# Antibody edits at a strand-and-loop site on a Uma2 family endonuclease

The site on this Uma2 family endonuclease posed a problem of mixed chemistry. Its short strands carried polar and acidic side chains, while the neighbouring loops were rich in proline and small hydrophobic residues. A binder had to replace the water around the polar groups with hydrogen bonds and also fit against the nonpolar loops.

Target sequence: MPHFFSDTGPKFRTYAAAGIPVYVLIDRHTKTAHCYTDPVLPGDDPTEACYQTDEKVNLGDPLPLPAPYPTLDTAPFRGD

Starting antibody Fv: VH: EVQLVQSGAEVKKPGESLKISCKGSGYTFTSHGIHWVRQAPGQRLEWMGSINTKSGAPAYNQKFKDRFVFSLDTSVSTAYLQISSLKAEDTAVYYCARLSFTSFNYWGQGTTVTVSS VL: DIQMTQSPSSVSASVGDRVTITCSASQGIDSYLNWYQQKPGKAPKLLIYHASYLQSGVPSRFSGSGSGTDFTLTISSLQPEDFATYYCQYNYYYPYTFGGGTKLEIK

Predicted complex (target, then binder):
Amino acid sequence: MPHFFSDTGPKFRTYAAAGIPVYVLIDRHTKTAHCYTDPVLPGDDPTEACYQTDEKVNLGDPLPLPAPYPTLDTAPFRGD
Amino acid sequence: EVQLVQSGAEVKKPGESLKISCKGSGYTFTSHGIHWVRQAPGQRLEWMGSINTKSGAPAYNQKFKDRFVFSLDTSVSTAYLQISSLKAEDTAVYYCARLSFTSFNYWGQGTTVTVSS
Amino acid sequence: DIQMTQSPSSVSASVGDRVTITCSASQGIDSYLNWYQQKPGKAPKLLIYHASYLQSGVPSRFSGSGSGTDFTLTISSLQPEDFATYYCQYNYYYPYTFGGGTKLEIK
């Protein structure tokens, strides 16, 4: 199950450190939607955990997700 | 189109060093990590590790933590694999690869490295 | 680390045959498994991702099935261009690991 959030706060690092394979973020500051994959825990340091892959679109565009998840309609998140 | 283009074949002697390049094009280079995969003659593919192309942080398979260094030059959309103190057992084809989501959909053409006396 | 065991290590078959290749994980990996085809002198090519999803541009005679520990790649009607080595790959937590490969030879 992908996780849906509005920014890259503590959950980005926590989910990457836990190895959550797909993390979806709606970033209202940049007006983009992201599908983060490829989580990594450099040196076993959770403060350095990150996703190595960022498949992104502008809000309003469909965001493809990996199997088994359907493409995400991002139009509801545009804010205008 | 997404492409990964690697530097050419290398013939080296034991104890020497080399640096393989992998240039990405057709996508935002810093949005996808670069992974390195080795294949010795007649053997399986081995995942060596990856490098975060935004931060430059590497993650190594423990088997390859010694003598193998991943690096970047993002100004030219290029990742590097450096191998020092070459041994005959380093003879292999070295691939760079990029994920599409969770799968290696894009591969470099491979760089053949031969280490012999 | 997850170990991937493929069988058979090689198979010889005729054009038109149905070919089945198996891959076993050392522990449950849900459906976090890909299949690749590699021809001599070439980089691997993705065929199947997430155990059963066909990559775009791959002929429909290829299919994948399985979950947990046991996975299967099937070619429903073998063609001459299918001569290659096939690898499964675990892709959830680092390290990613590949199976030993199955070399498919056309009789």

All structures and effects here came from a structure prediction model and may not reflect real binding. H: and L: mark the binder's heavy and light chains, each numbered sequentially rather than by an antibody scheme, and residues without a prefix belong to the target. Each variant was made from and compared with the template, the best design up to that point.

## L:H50→W

L:H50, in CDR-L2, rested against A67 in a proline-rich target loop. With tryptophan in its place, the binder's hold was predicted to loosen, and the edit was dropped. The variant had no reliable pose, so it was unclear whether the larger ring itself fitted badly or the surrounding interface could not accommodate it.

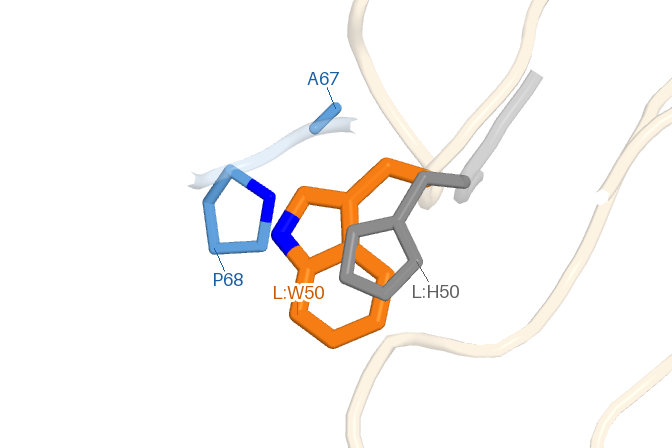
L:H50→W beside A67 and P68, with the old side chain gray, the new one orange and target residues blue. These views use one predicted model apiece and draw its polar contacts as dashes; the description keeps to bonds found in a majority of the models.

## H:T102→Y

H:T102, in CDR-H3, packed against the strand residue T37. The predicted verdict on tyrosine here was an improvement, and this variant became the template.

H:Y102 lay against P21, T37, D38 and P39 and hydrogen-bonded to the backbone of P21 and D38. Its ring probably covered surface beyond the reach of threonine while offering a hydroxyl at the far end. The surroundings shifted too: H:L99 gained packing on Q52 and a backbone hydrogen bond to T53, and H:S100 bonded to E55. Meanwhile H:H32 lost contact with T53, H:H35 with D38, and H:S50 with Q52.

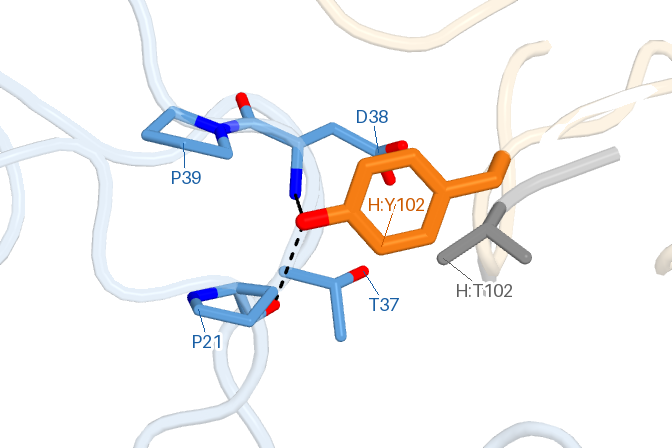
H:T102→Y with target residues P21, T37, D38 and P39.

## H:P58→A + H:Y102→N

H:P58, in CDR-H2, had no steady target contact, whereas H:Y102 spanned P21, T37, D38 and P39. Introducing alanine and asparagine decreased the predicted affinity, and neither was kept. No dependable pose emerged. Asparagine could still form hydrogen bonds but lacked the ring's reach and area, a plausible cause, although removing the proline might also have unsettled CDR-H2.

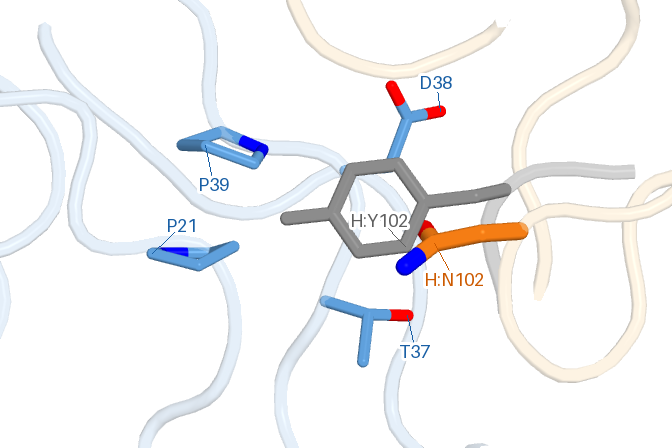
H:Y102→N with P21, T37, D38 and P39.

## H:I51→K + L:Y92→V

H:I51, in CDR-H2, only grazed Q52. L:Y92, in CDR-L3, hydrogen-bonded to the backbone of G19 and packed on P21. With both edits present, the binder's hold was expected to stay about the same, so the template stood.

H:K51 likewise grazed Q52, and L:V92 merely brushed P21, with no bond to G19. H:S50 regained its bond to Q52, while H:Y102 lost its packing on P39. Either the L:Y92 contacts contributed little or other changes offset their loss.

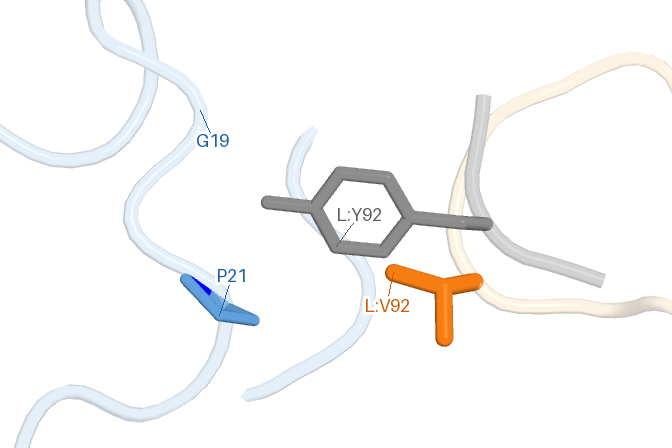
L:Y92→V with G19 and P21.

## H:N52→H + L:H50→W

H:N52, in CDR-H2, made only glancing contact with C50, Y51 and Q52, and L:H50 still rested on A67. In sum, the pair was a predicted improvement, and both edits entered the template.

H:H52 packed on C50 and Q52 and hydrogen-bonded to the backbone of Y51, while L:W50 covered both A67 and P68. H:H35 and L:Y94 gained bonds to Q52, and L:Y92 lost its packing on P21. Both new rings plausibly filled space that the smaller residues had left open. Because L:H50→W alone had fared worse in the starting design, its value may have depended on H:H52 or H:Y102, or the histidine may have supplied the gain.

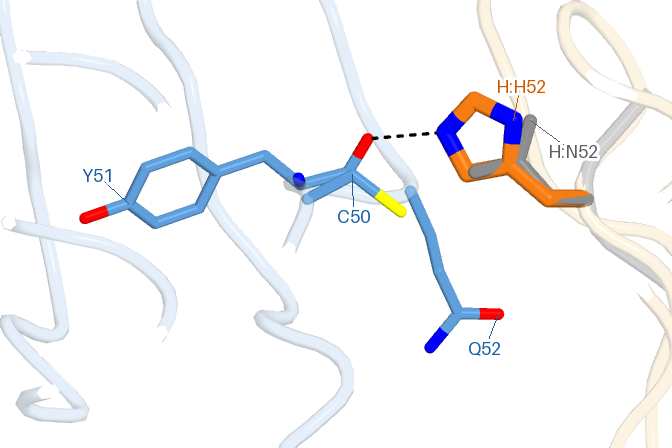
H:N52→H with C50, Y51 and Q52.

## H:F101→Q

H:F101, in CDR-H3, packed on C35, T37, T53, E55, P64, L65 and P66, and its backbone bonded to D38. Introducing glutamine left the predicted affinity essentially unchanged, and the template kept phenylalanine.

H:Q101 retained the D38 bond and the packing on T37, E55, L65 and P66, and added a hydrogen bond to the backbone of P64. Contact with C35 and T53 disappeared, as did the contacts between H:H32 and E55. This partly polar pocket seemed to accept a hydrogen bond in exchange for some aromatic packing.

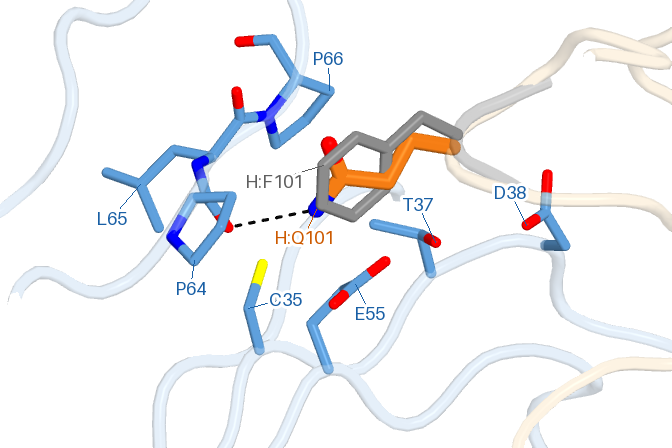
H:F101→Q with C35, T37, D38, E55, P64, L65 and P66.

## H:Y102→I

H:Y102 bonded to the backbone of P21 and packed across P21, T37, D38 and P39. With isoleucine there, the predicted hold loosened sharply, and the edit was discarded. The model found no convincing pose. Hydrophobicity alone was apparently insufficient, since the short, branched side chain offered neither a flat face nor a distant hydroxyl.

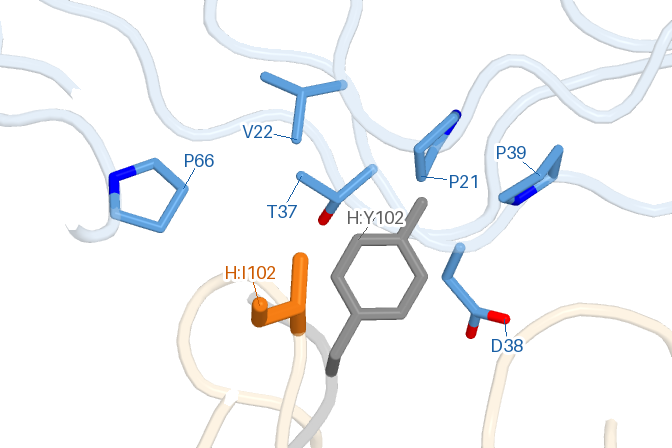
H:Y102→I with P21, V22, T37, D38, P39 and P66.

## H:F101→Q + L:D30→G

H:F101 occupied its pocket between the strands and the P64–P66 loop, while L:D30, in CDR-L1, made no steady target contact. The combination amounted to a large predicted setback and was not adopted.

There was no trustworthy pose to inspect. Since H:F101→Q alone had been neutral on the same template, the glycine was implicated, at least in this pairing. It may have made CDR-L1 too flexible, but the contacts gave no explanation.

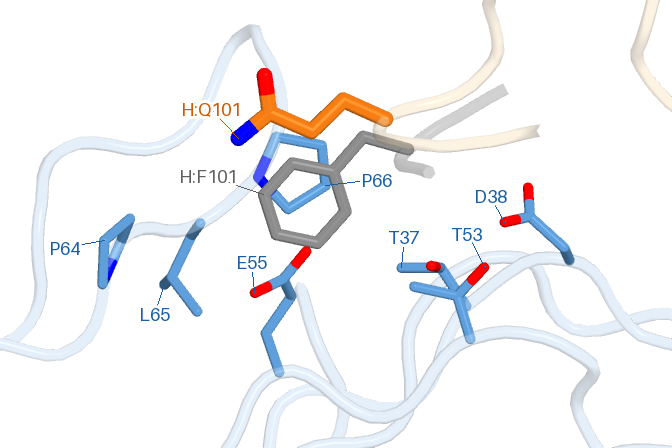
H:F101→Q with T37, D38, T53, E55, P64, L65 and P66.

## H:G33→I + L:Y92→K

H:G33, in CDR-H1, formed a backbone-to-backbone hydrogen bond with Q52, and L:Y92 bonded to the backbone of G19. Introducing isoleucine and lysine greatly decreased the predicted affinity, leaving the template as it was.

The variant could not be placed with confidence. A branched side chain at H:33 could have crowded the close approach to the target strand. The earlier tolerance of valine at L:92 made that the likelier explanation, though harm from the lysine's charge was not excluded.

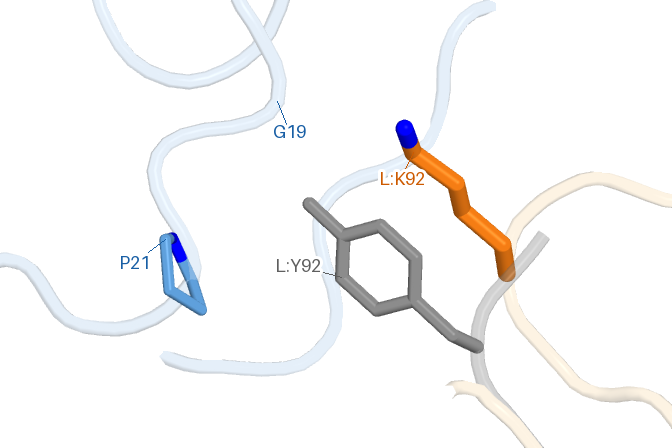
L:Y92→K with G19 and P21.

## H:Y102→H

H:Y102 still reached from T37 and D38 to P21 and P39. With histidine substituted, the binder's hold was predicted to weaken greatly, so tyrosine stayed.

H:H102 kept the backbone bond to D38 and also packed on and hydrogen-bonded to that residue, but it lost P21, T37 and P39. Next door, H:F101 lost C35 and T53. The smaller ring apparently could not span the patch, and bonding to the aspartate did not compensate.

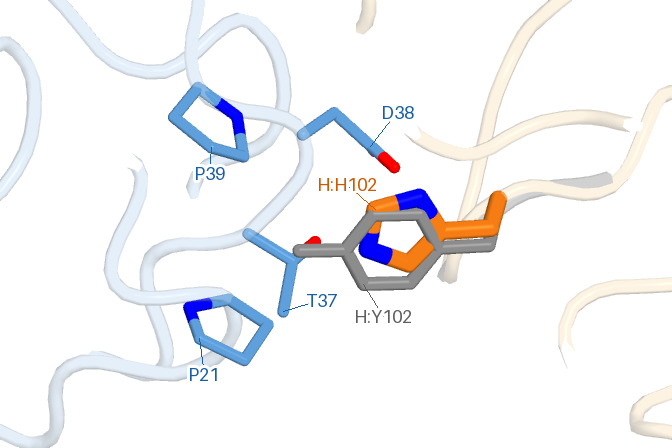
H:Y102→H with P21, T37, D38 and P39.

## H:F101→Q + L:Y93→L

H:F101 packed between the strands and the P64–P66 loop, and L:Y93, in CDR-L3, had no steady contact in this template. The computed result was an improvement, and both edits were carried forward.

H:Q101 bonded to D38 through its backbone and to the backbone of P64, and packed on E55, L65 and P66. H:H32 again lost E55, and L:L93 just brushed P39. Because glutamine alone had been neutral, the gain pointed to the leucine, at least alongside H:Q101. Its faint contact did not explain much, although a smaller side chain might have let CDR-L3 settle better.

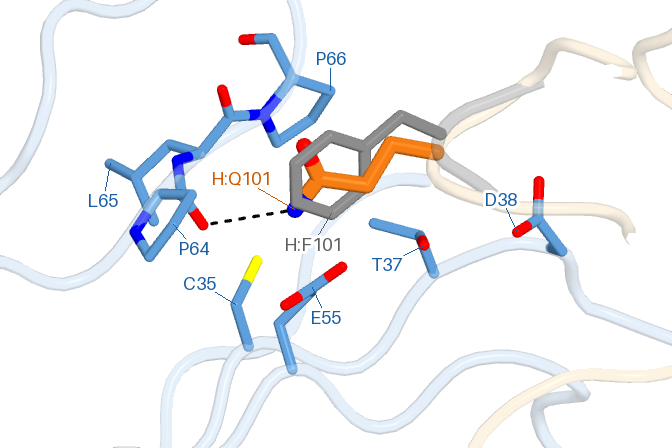
H:F101→Q with C35, T37, D38, E55, P64, L65 and P66.

## H:Q101→P

H:Q101 linked D38 and P64 through hydrogen bonds and lay against E55, L65 and P66. Introducing proline cut the predicted affinity steeply, and glutamine was retained. No reliable pose remained. Proline lacks a backbone NH and restricts the chain's shape, so it may have disrupted the D38 bond shared by phenylalanine and glutamine, besides filling the pocket poorly.

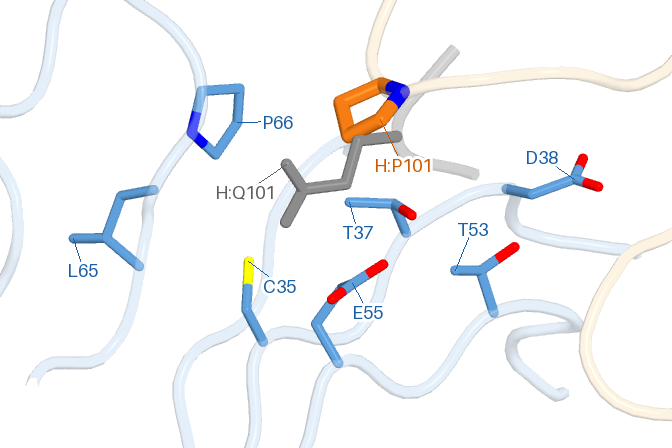
H:Q101→P with C35, T37, D38, T53, E55, L65 and P66.

## H:Y102→K + L:Y53→S

H:Y102 covered the patch from P21 to P39, and L:Y53, in CDR-L2, packed on A67 and P68. With lysine and serine in place, the hold was expected to be far looser, and both edits were rejected.

The model gave no credible pose. Each edit removed an aromatic ring from a proline-bearing surface, so the blame could not be divided. Any attraction between the lysine and D38 was evidently not enough to rescue the pair.

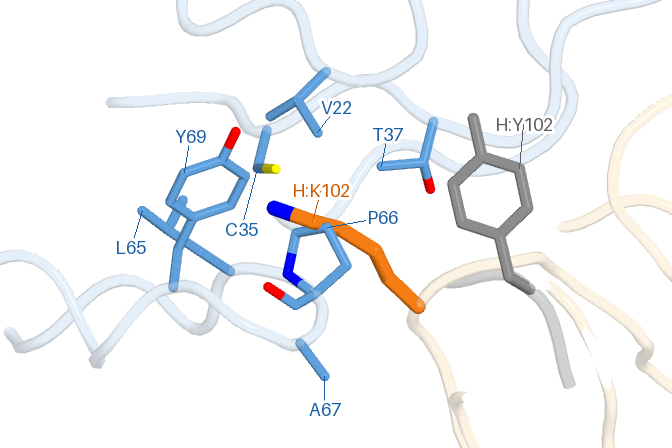
H:Y102→K, with the variant laid onto the template's pose, beside V22, C35, T37, L65, P66, A67 and Y69.

## L:Y53→R

L:Y53 shared the A67–P68 surface with L:W50. Arginine here was a predicted setback and was not kept. L:R53 still packed on A67 but lost P68, and renewed packing of L:Y92 on P21 did not make up the difference. A flat aromatic face probably suited the proline better than a flexible, charged side chain.

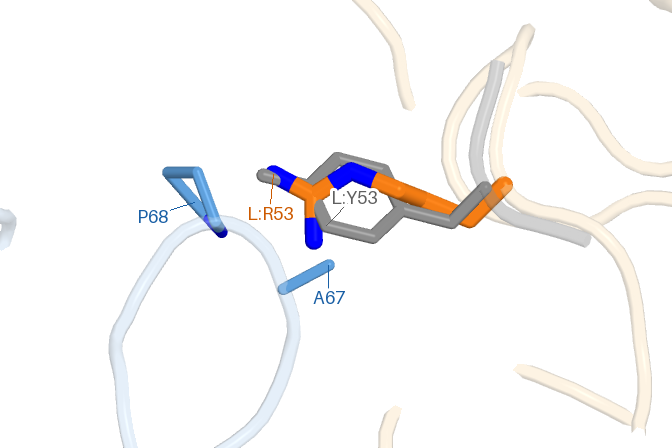
L:Y53→R with A67 and P68.

## H:S103→K

H:S103, in CDR-H3, had no steady contact with the target. Introducing lysine increased the predicted affinity, and the variant became the template.

H:K103 made no steady contact either, although L:L93 now packed on L41. The contacts therefore offered no direct explanation. Long-range attraction to the acidic site or a small change in loop position was possible, but no salt bridge from the lysine appeared.

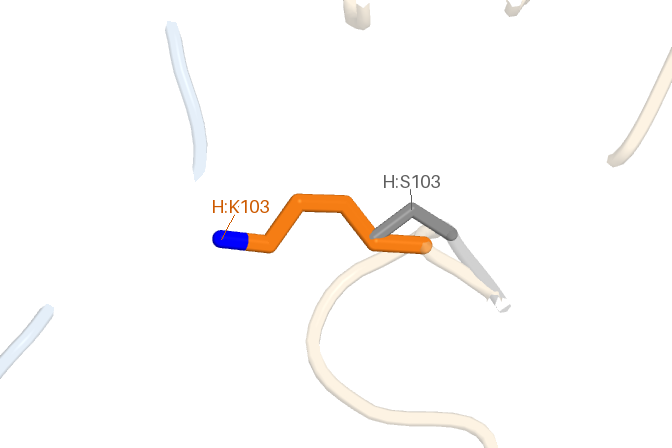
H:S103→K, with no target residue close enough to be drawn.

## H:Y102→T + L:W50→H

H:Y102 packed on P21, T37, D38 and P39, and L:W50 on A67 and P68. With both returned to their starting residues, the predicted hold slackened greatly, and the template was unchanged.

No dependable pose was found. The loss agreed with the other replacements of H:Y102, so it could not establish how much the tryptophan contributed.

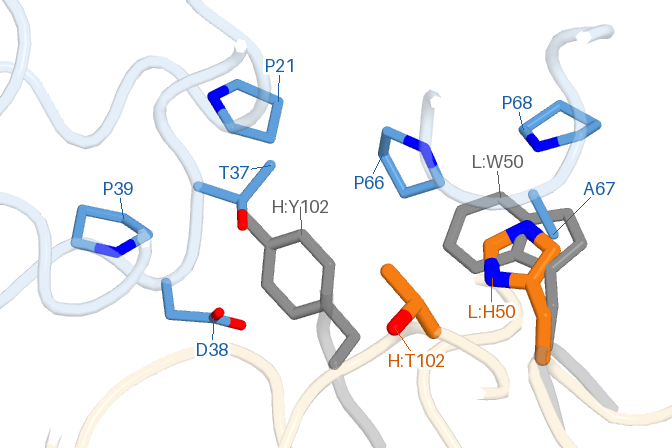
H:Y102→T + L:W50→H, with the variant laid onto the template's pose, beside P21, T37, D38, P39, P66, A67 and P68.

## The resulting design

The best design carried H:N52→H + H:F101→Q + H:T102→Y + H:S103→K + L:H50→W + L:Y93→L. It was predicted to bind far better than the start, and its interface was modelled with confidence.

Final Fv: VH: EVQLVQSGAEVKKPGESLKISCKGSGYTFTSHGIHWVRQAPGQRLEWMGSIHTKSGAPAYNQKFKDRFVFSLDTSVSTAYLQISSLKAEDTAVYYCARLSQYKFNYWGQGTTVTVSS VL: DIQMTQSPSSVSASVGDRVTITCSASQGIDSYLNWYQQKPGKAPKLLIYWASYLQSGVPSRFSGSGSGTDFTLTISSLQPEDFATYYCQYNYLYPYTFGGGTKLEIK

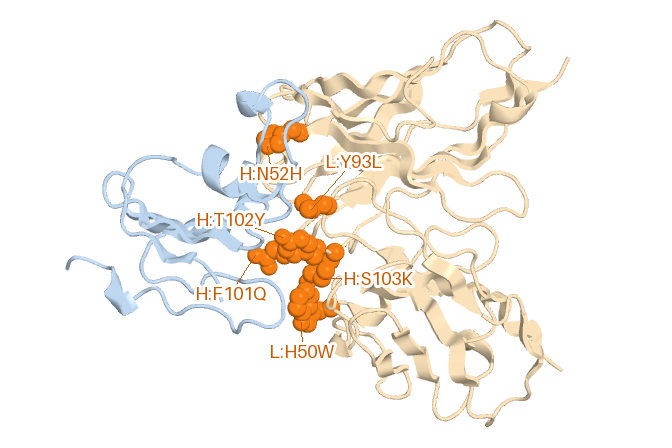
The whole final complex, with the target pale blue, the binder pale orange and side chains that differ from the start as orange spheres.

## What this target wanted from a binder

Above all, the predictions favored tyrosine at H:102, a long aromatic side chain that covered P21, T37, D38 and P39 and hydrogen-bonded to the target backbone. Every variant that replaced it fared worse. H:101 accepted phenylalanine or glutamine, both of which packed against L65 and P66 and kept the backbone bond to D38.

Along the Q52–E55 strand, the favored design relied on backbone bonds from H:S31, H:G33 and H:L99, supported by H:H35, H:S100 and L:Y94. Histidine at H:52 added packing and a bond to Y51. The A67–P68 loop suited aromatic faces, with tyrosine at L:53 and, in the later templates, tryptophan at L:50. Leucine at L:93 and lysine at H:103 were also favored, for less clear reasons.

The predictions argued against smaller or nonaromatic residues at H:102, proline at H:101 and arginine at L:53. Bulk at H:33 and glycine at L:30 were also suspect, though each was tested only alongside another edit.